Side-chain replacements in a minibinder against a HIRAN domain protein

The binder covers a surface made of one short helix and several loops on a HIRAN domain-containing protein from Sodaliphilus pleomorphus. The middle of this patch is mostly nonpolar, and charged residues and stretches from both ends of the target chain border it. The binder, a 93-residue miniprotein, meets it with two helices.

Target sequence: MIAKKLYYTDCHLAGRKYYDADEVWEKLKVGTLLHLEWDSSNTHDDNAVAVFYIDPDVTGDDGRYMLGYLPCSHNEVVAALLKMGWTQVMECRISKLDADAHPEAQVRLTLRIKRNGAREK

Starting binder sequence: NKKLTAAELAEEEKRKKLAKAIRHVSNSKNLYKQSIENLDETKREAREIYKSGKYTEEEKEEMDDAVEEAKFTRFLFKLIFEDAQKELKEVEQ

Co-folded model of the target and the binder:
């Protein structure tokens, strides 16, 4: 791609040891697509963005696993988009996995704005 | 040091919320400005390649997609910047 990506960043997955990543660890790989949801109930950060893995082989809520949060240093733009209803324009993928690292360093993520072909929210 | 009273804690929370809104406007303004510059640069690069006449169909499609991606990114950052300005105005009231 010859054009620069305007919003592209890399961050860690925060708080993952308190959630369900261990239940699906064997399914998580570099490049795995993750799903983002604004957590309007978080009293400490109104920009809190929850990160989920959705198992494509399982139908319904049973295949949805909470992995952690975006760190507060990287959630402002994402939260703004999600709050406005642009839920399909932010791509989140795993960029690094290191099971032997400190829990806050075990999973790294990339965040990228990706053009929606249908321009859907 | 001294413990803060309930009134002092409430005032500090208001100050933090205002500072956060100001920072959000500043950050989103910078991103919007960068998205405009990126779109202009992308269009300029595309025009130079098309003018040269030396490109494959795949290269043309990549350039067209890059221009459309830059347009969409600028559109999103305009919305974010305008929403940040609205949030700041509400906090200041």
């Amino acid at each position: 791609m010859i054009a620069k990506k305007l919003y592209y960043t890399d961050c860690h997955l925060a708080g993952r040891k308190y959630y369900d990543a261990d239940e699906v660890w064997e399914k998580l790989k570099v490049g795995t697509l993750l799903h983002l949801e604004w957590d309007s109930s978080n009293t400490h950060d109104d920009n809190a963005v929850a990160v989920f893995y959705i198992d494509p082989d399982v139908t319904g809520d049973d295949g949805r696993y909470m992995l952690g949060y975006l760190p507060c240093s990287h959630n402002e733009v994402v939260a703004a988009l999600l709050k406005m209803g642009w839920t399909q324009v932010m791509e989140c993928r795993i960029s690094k996995l290191d099971a032997d690292a400190h829990p806050e360093a075990q999973v790294r993520l990339t965040l990228r704005i990706k053009r929606n072909g249908a321009r859907e929210k | 040091n001294k413990k803060l009273t309930a009134a002092e804690l409430a005032e500090e929370e208001k100050r933090k919320k205002l500072a956060k809104a100001i920072r959000h406007v500043s950050n989103s303004k910078n991103l919007y400005k960068q998205s405009i510059e990126n779109l202009d640069e992308t269009k300029r690069e595309a025009r130079e390649i098309y003018k040269s006449g030396k490109y494959t169909e795949e290269e043309k499609e990549e350039m067209d997609d890059a221009v459309e991606e830059a347009k969409f990114t600028r559109f999103l950052f305009k919305l974010i910047f305008e929403d940040a300005q609205k949030e700041l105005k509400e906090v200041e009231q």

Every structure described here, and every gain, loss or lack of change, is a computed estimate and not a measurement.

At the start, the binder's second helix lays Phe72, Leu76, Phe77 and Ile80 across a patch that includes target Val77, Leu81, Trp86, Val89 and Ile113. Its first helix makes polar contacts with target Asp45, Asp46 and Glu76. Each step makes replacements in the running best binder and is compared with it.

1. The first replacement is asparagine 38 to threonine, in the first helix, where the asparagine only grazes target Lys4. Computed binding goes up, and the variant becomes the running best. Thr38 rests against target Lys5 and hydrogen-bonds to its backbone, while binder Glu69 gains a bond to the backbone of target Asn116. These bonds probably outweigh the contacts lost elsewhere with target Leu6 and Glu76.

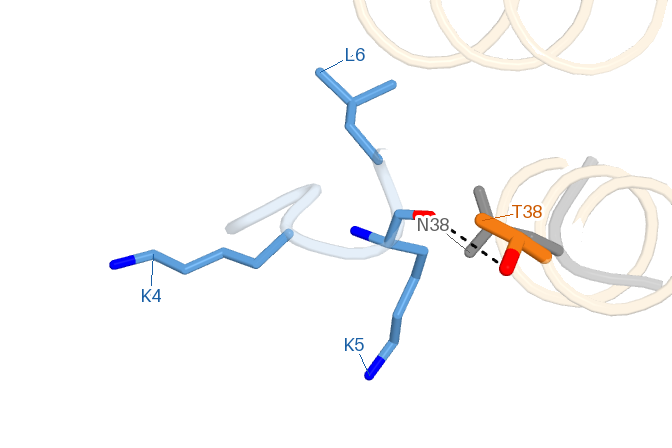
Asparagine 38 to threonine beside target Lys4, Lys5 and Leu6, with the old side chain gray, the new one orange and target residues blue. Each close-up shows one of several predicted models, with close polar atoms joined by dashes; a bond that most other predictions lack is treated as absent in the text.

2. This step changes isoleucine 80 to phenylalanine in the second helix. The isoleucine sits against Ala80 and Leu81 of the target helix. The variant comes out far behind in the prediction and is dropped. It has no reliable bound arrangement from which to read contacts, but the ring may simply be too large for the space between the helices.

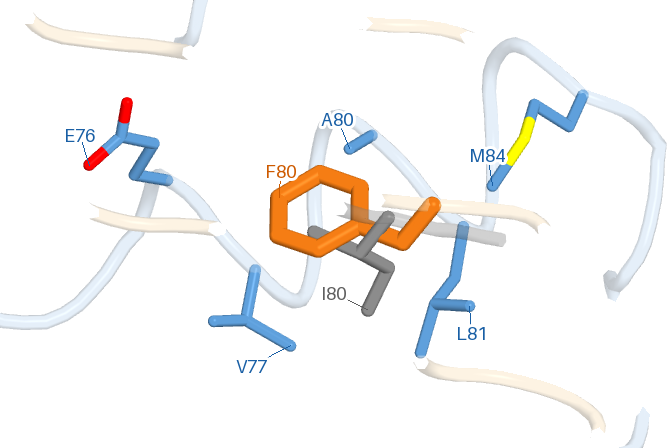
Isoleucine 80 to phenylalanine, with target Val77, Ala80, Leu81 and Met84.

3. In the first helix, the replacement is histidine 24 to leucine. The histidine lies against target Glu76 and hydrogen-bonds to it. The change is expected to hurt and is not kept. Leu24 still touches the glutamate, and binder Arg23 forms a salt bridge to it. Leucine offers neither a hydrogen bond nor a flat ring, and either loss could account for the result.

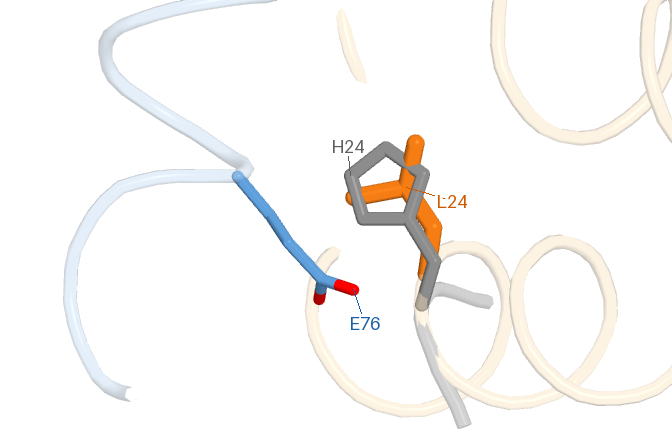
Histidine 24 to leucine, next to target Glu76.

4. Two replacements come together, threonine 38 to leucine and leucine 76 to tryptophan. The threonine bonds to the backbone of target Lys5, and the leucine nestles among target Leu81, Trp86, Val89 and Ile113. Computed binding goes down sharply. The binder shifts, Leu38 touches target Lys4 and Leu6 without the hydrogen bond, and Trp76 lies against target Met84 and Trp86. The tryptophan seems too bulky for the leucine's pocket, though either replacement may contribute.

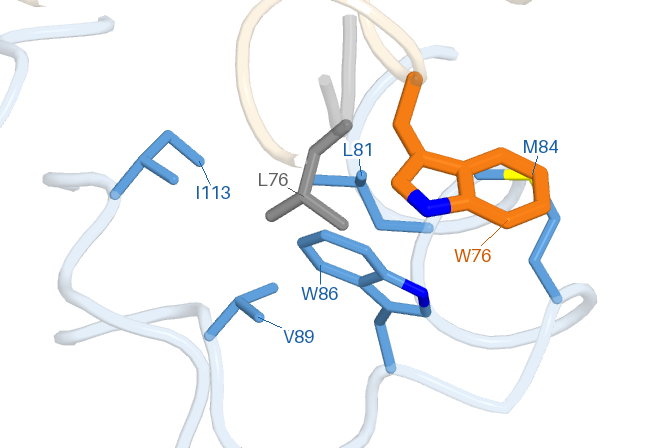
Leucine 76 to tryptophan, with target Leu81, Met84, Trp86, Val89 and Ile113.

5. The second helix takes aspartate 65 to proline, glutamate 68 to alanine, phenylalanine 72 to valine and isoleucine 80 to leucine. The two acids only brush target Asn116 and Arg119, respectively. The phenylalanine covers target Trp86, Val89 and Arg119, and the isoleucine meets target Ala80 and Leu81. This variant is far inferior by the score, and its placement on the target is uncertain. Proline can disrupt a helix and valine covers much less than a ring, but the causes cannot be separated.

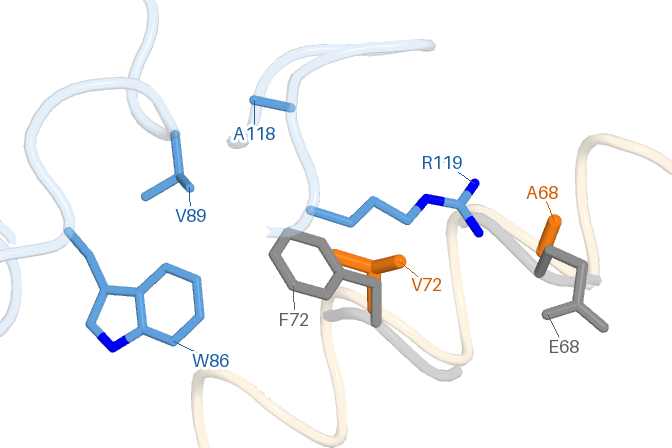
Phenylalanine 72 to valine and glutamate 68 to alanine, laid onto the earlier design's pose near target Trp86, Val89 and Arg119.

6. This step combines lysine 20 to valine, leucine 31 to phenylalanine, phenylalanine 77 to methionine and leucine 79 to methionine. The lysine pairs with target Asp45 and Asp46, binder Leu31 and Phe77 both touch target Tyr7, and binder Leu79 lies on target Met84 and Trp86. The result is expected to be a much weaker binder. Val20 makes no lasting contact, Met77 only skims the target and Met79 keeps just target Met84, although Phe31 adds target Val77. Lost salt bridges and looser packing are both plausible causes.

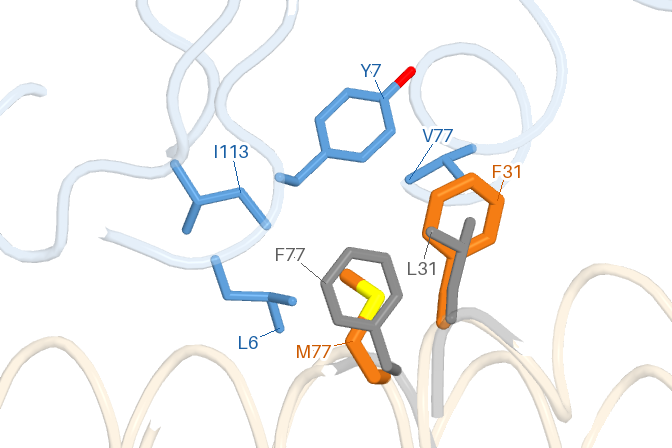
Phenylalanine 77 to methionine and leucine 31 to phenylalanine, with target Leu6, Tyr7, Val77 and Ile113.

7. The replacements are lysine 20 to glutamate and glutamate 68 to tyrosine. The lysine forms salt bridges with target Asp45 and Asp46, while the original glutamate hardly reaches target Arg119. The pair comes out far behind in the prediction. Glu20 holds no steady contact, and Tyr68 is as marginal as its predecessor. Putting a negative charge where a positive one faced two aspartates is the likelier cause, though it is not tested alone.

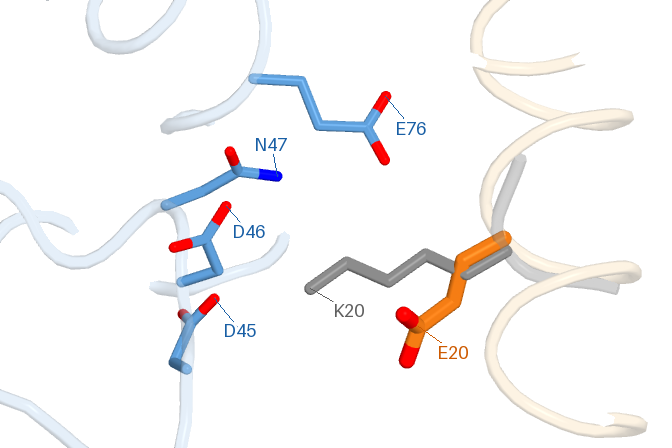
Lysine 20 to glutamate, with target Asp45, Asp46, Asn47 and Glu76.

8. This step makes histidine 24 to phenylalanine, glutamate 62 to lysine, glutamate 68 to asparagine and isoleucine 80 to valine. The histidine bonds to target Glu76, the glutamates graze target Met1 and Arg119, and the isoleucine meets target Ala80 and Leu81. The variant is superior by the score, and all four replacements pass into the running best. Phe24 spreads over target Glu76 and Val77, and Val80 fits against target Val77 and Leu81, while Lys62 and Asn68 make little or no contact. Better nonpolar packing on the target helix may explain the gain, but no single replacement can be credited.

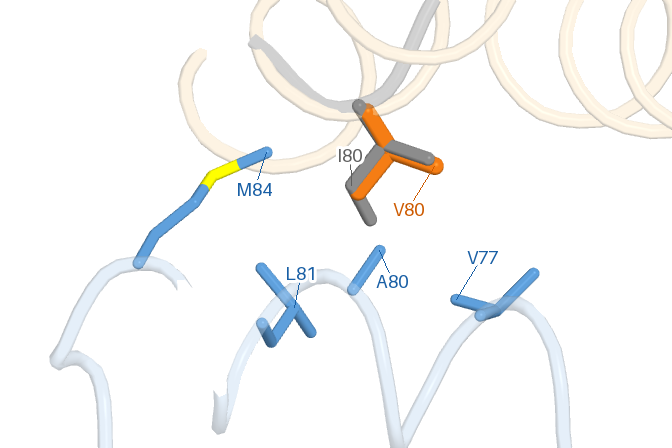
Isoleucine 80 to valine, with target Val77, Ala80, Leu81 and Met84.

9. Next come threonine 38 to asparagine, glutamate 45 to aspartate, aspartate 65 to glutamine and leucine 76 to methionine. The threonine rests on target Lys5, the acids lightly touch target Ile2 and Asn116, and the leucine fills its nonpolar pocket. Computed binding goes down steeply. The binder moves on the target, with Met76 reaching only target Trp86 and Val89 and Asn38 lying on target Leu6. Asp45 and Gln65 add almost no contact, so suspicion falls mainly on binder positions 38 and 76.

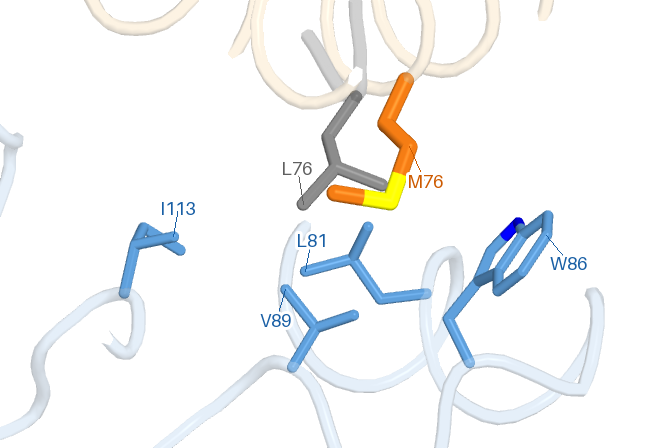
Leucine 76 to methionine, with target Leu81, Trp86, Val89 and Ile113.

10. The step pairs asparagine 68 to serine with leucine 76 to alanine. The asparagine is at the edge of target Arg119, whereas the leucine contacts target Leu81, Trp86, Val89 and Ile113. Together they are expected to hurt badly. Ser68 has no stable partner, Ala76 touches only target Trp86, and the binder slips, losing contacts with target Met84. Alanine probably leaves the pocket largely empty.

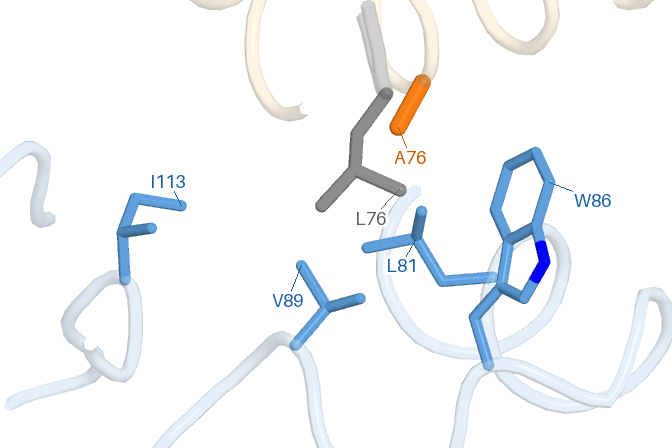
Leucine 76 to alanine, with target Leu81, Trp86, Val89 and Ile113.

11. The single replacement is valine 80 to glutamine, at a position facing target Val77 and Leu81. The variant is far inferior by the score, and no dependable complex emerges. A longer, polar side chain is probably hard to bury here without hydrogen-bond partners. Together with step 2, this suggests a tight, nonpolar site.

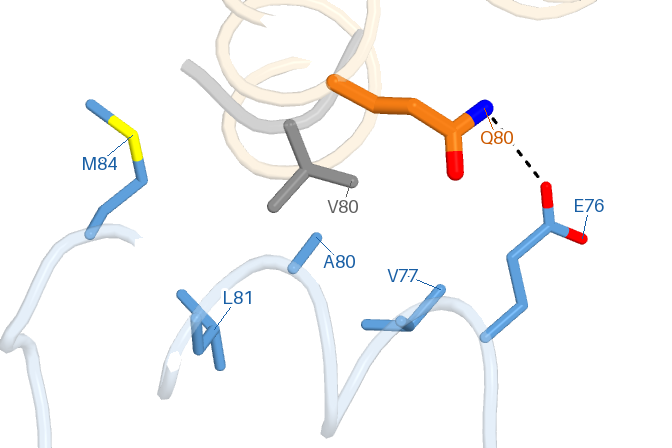
Valine 80 to glutamine, with target Val77, Ala80, Leu81 and Met84.

12. Here leucine 76 to methionine is made alone, in the pocket lined by target Leu81, Trp86, Val89 and Ile113. It comes out far behind in the prediction. Met76 keeps three of those partners but loses target Ile113. Since methionine is nonpolar and similar in size, the pocket appears to favor leucine's branched shape. This replacement could by itself account for a large loss like that of step 9.

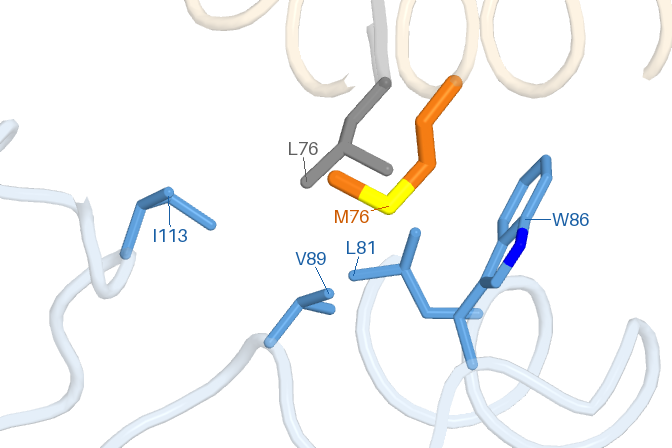
Leucine 76 to methionine, among target Leu81, Trp86, Val89 and Ile113.

13. One helical turn away, the replacement is phenylalanine 72 to isoleucine. The ring lies across target Trp86, Val89 and Arg119. Computed binding goes down by a wide margin. Ile72 makes only glancing contact with target Ile113, and binder Glu69 loses its bond to the backbone of target Asn116. A broad aromatic face seems to span this surface in a way that a smaller branched group cannot.

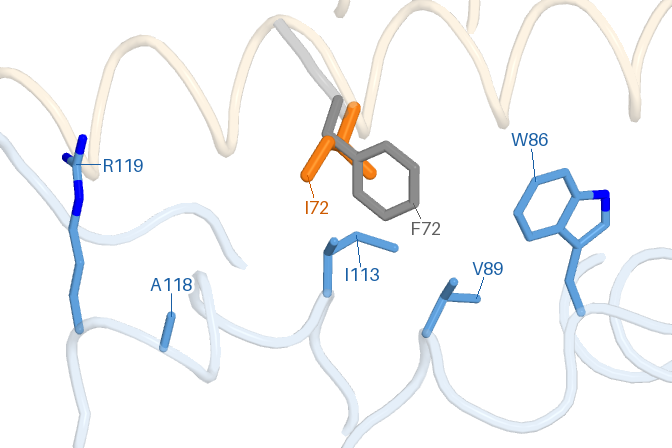
Phenylalanine 72 to isoleucine, with target Trp86, Val89, Ile113 and Arg119.

14. This step joins leucine 31 to tyrosine, glutamate 45 to valine, phenylalanine 72 to tyrosine and leucine 76 to phenylalanine. Binder Leu31 touches target Tyr7, the glutamate brushes target Ile2, and the other two share target Trp86 and Val89. The variant is expected to be a far weaker binder and cannot be placed with confidence. Three enlarged side chains may crowd the interface, but there are no contacts to confirm this.

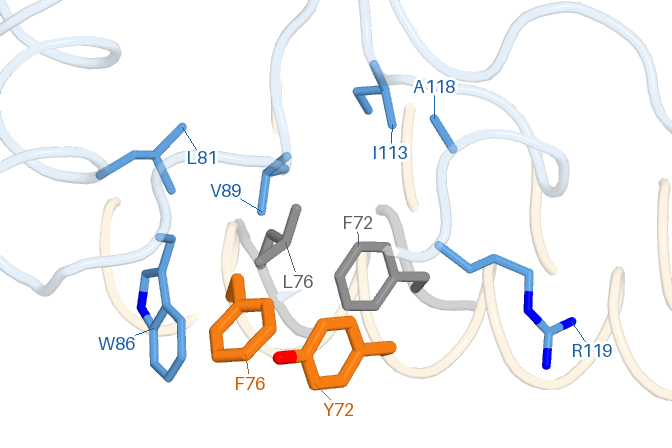
Leucine 76 to phenylalanine and phenylalanine 72 to tyrosine, with target Leu81, Trp86, Val89, Ile113 and Arg119.

15. The replacements are phenylalanine 24 to histidine and phenylalanine 72 to isoleucine. The first ring covers target Glu76 and Val77, and the second covers target Trp86, Val89 and Arg119. By the score, the pair is greatly inferior. His24 touches only target Glu76, and Ile72 finds no lasting contact. Because the isoleucine alone causes a large loss in step 13, little can be inferred about the histidine.

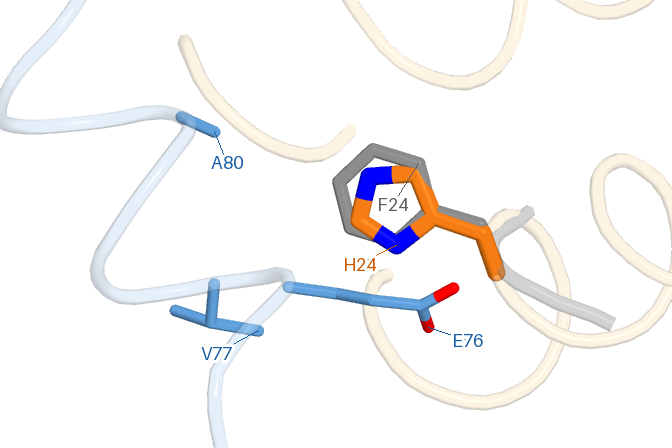
Phenylalanine 24 to histidine, with target Glu76, Val77 and Ala80.

16. Two neighbors change, leucine 76 to arginine and phenylalanine 77 to tyrosine. The leucine occupies the pocket beside target Trp86, and the phenylalanine leans on target Tyr7. The prediction puts this variant far behind, with no trustworthy binding position. Burying a long, charged side chain among nonpolar ones is the likely problem, although the added hydroxyl may also matter.

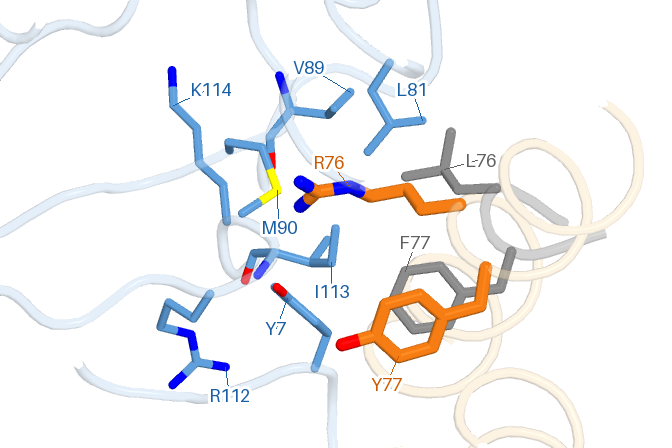
Leucine 76 to arginine and phenylalanine 77 to tyrosine, laid onto the earlier design's pose near target Tyr7, Leu81, Val89 and Ile113.

17. The second helix takes glutamate 69 to aspartate and threonine 73 to asparagine. The glutamate lies against target Arg115 and bonds to the backbone of target Asn116, and the threonine touches target Leu6. Computed binding goes up, and both replacements join the running best. Asp69 keeps the glutamate's contacts and adds packing against target Leu6 and a salt bridge to target Arg119. Asn73 stays on target Leu6 and gains a hydrogen bond to the backbone of target Tyr7. These short polar groups seem well placed to reach both ends of the target chain, though their separate shares are unknown.

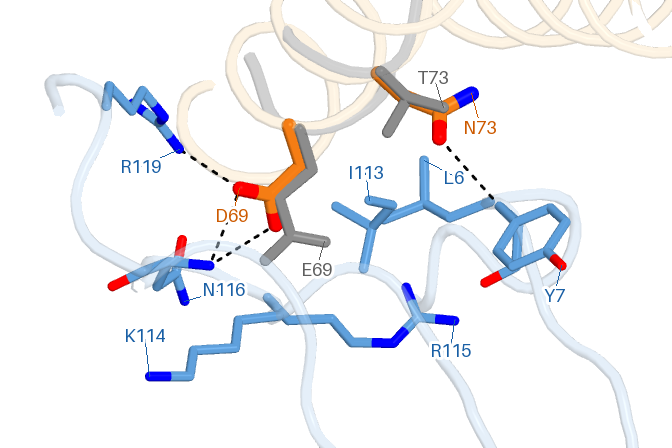
Glutamate 69 to aspartate and threonine 73 to asparagine, with target Leu6, Tyr7, Arg115, Asn116 and Arg119.

18. The first helix takes phenylalanine 24 to methionine and leucine 31 to lysine. The old residues rest on target Glu76 and Tyr7, respectively. The changes are expected to hurt considerably and are not kept. Met24 touches target Glu76 and Val77, but Lys31 scarcely meets target Tyr7, and binder Thr38 loses its backbone bond. A charged group may be a poor partner for that part of the surface, though the loss of the ring at binder position 24 could also count.

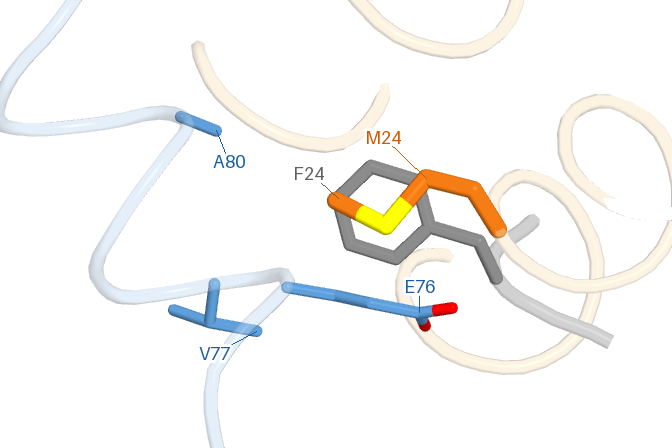
Phenylalanine 24 to methionine, with target Glu76, Val77 and Ala80.

The overall best is the design from step 17, which also carries the replacements of steps 1 and 8. It differs from the start by Phe24, Thr38, Lys62, Asn68, Asp69, Asn73 and Val80. It is far superior to the starting binder by the score, and its interface is predicted with confidence.

Final binder sequence: NKKLTAAELAEEEKRKKLAKAIRFVSNSKNLYKQSIETLDETKREAREIYKSGKYTEEEKEKMDDAVNDAKFNRFLFKLVFEDAQKELKEVEQ

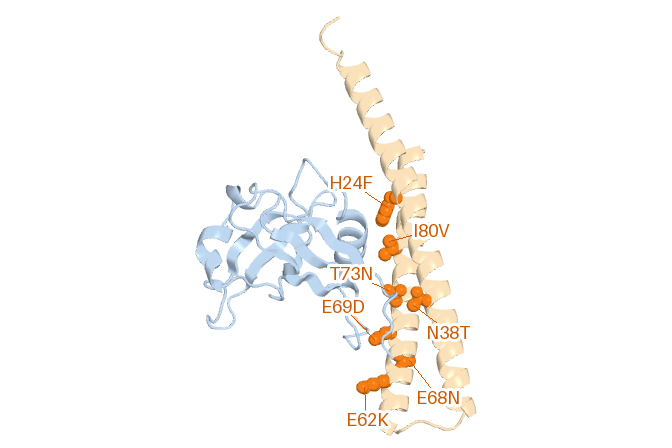
The whole final complex, with the target pale blue, the binder pale orange and the side chains that differ from the start shown as orange spheres.

The predictions favor a closely fitted nonpolar face on the binder's second helix. Its center is Leu76, seated among target Leu81, Trp86, Val89 and Ile113, and Phe72, spread over target Trp86, Val89 and Arg119. Binder position 80 does best with a compact branched residue, valine or isoleucine, against target Leu81. Binder Leu31, Phe75, Phe77 and Leu79 extend this face over target Tyr7, Met84 and Trp86.

Around that core, the favored designs have a positive charge at binder position 20 facing target Asp45, and a ring at position 24 over target Glu76. They also use short polar side chains to reach the target's backbone, with binder Thr38, Asp69 and Asn73 bonding to target Lys5, Asn116 and Tyr7, respectively. Several of these preferences rest on combined replacements and are less certain.

The predictions argue most clearly against altering Leu76, even to methionine, trading the ring at position 72 for a smaller branched group, and putting an aromatic or polar residue at position 80. More tentatively, they disfavor removing the positive charge at position 20, adding a charge at position 31 or placing proline in the second helix.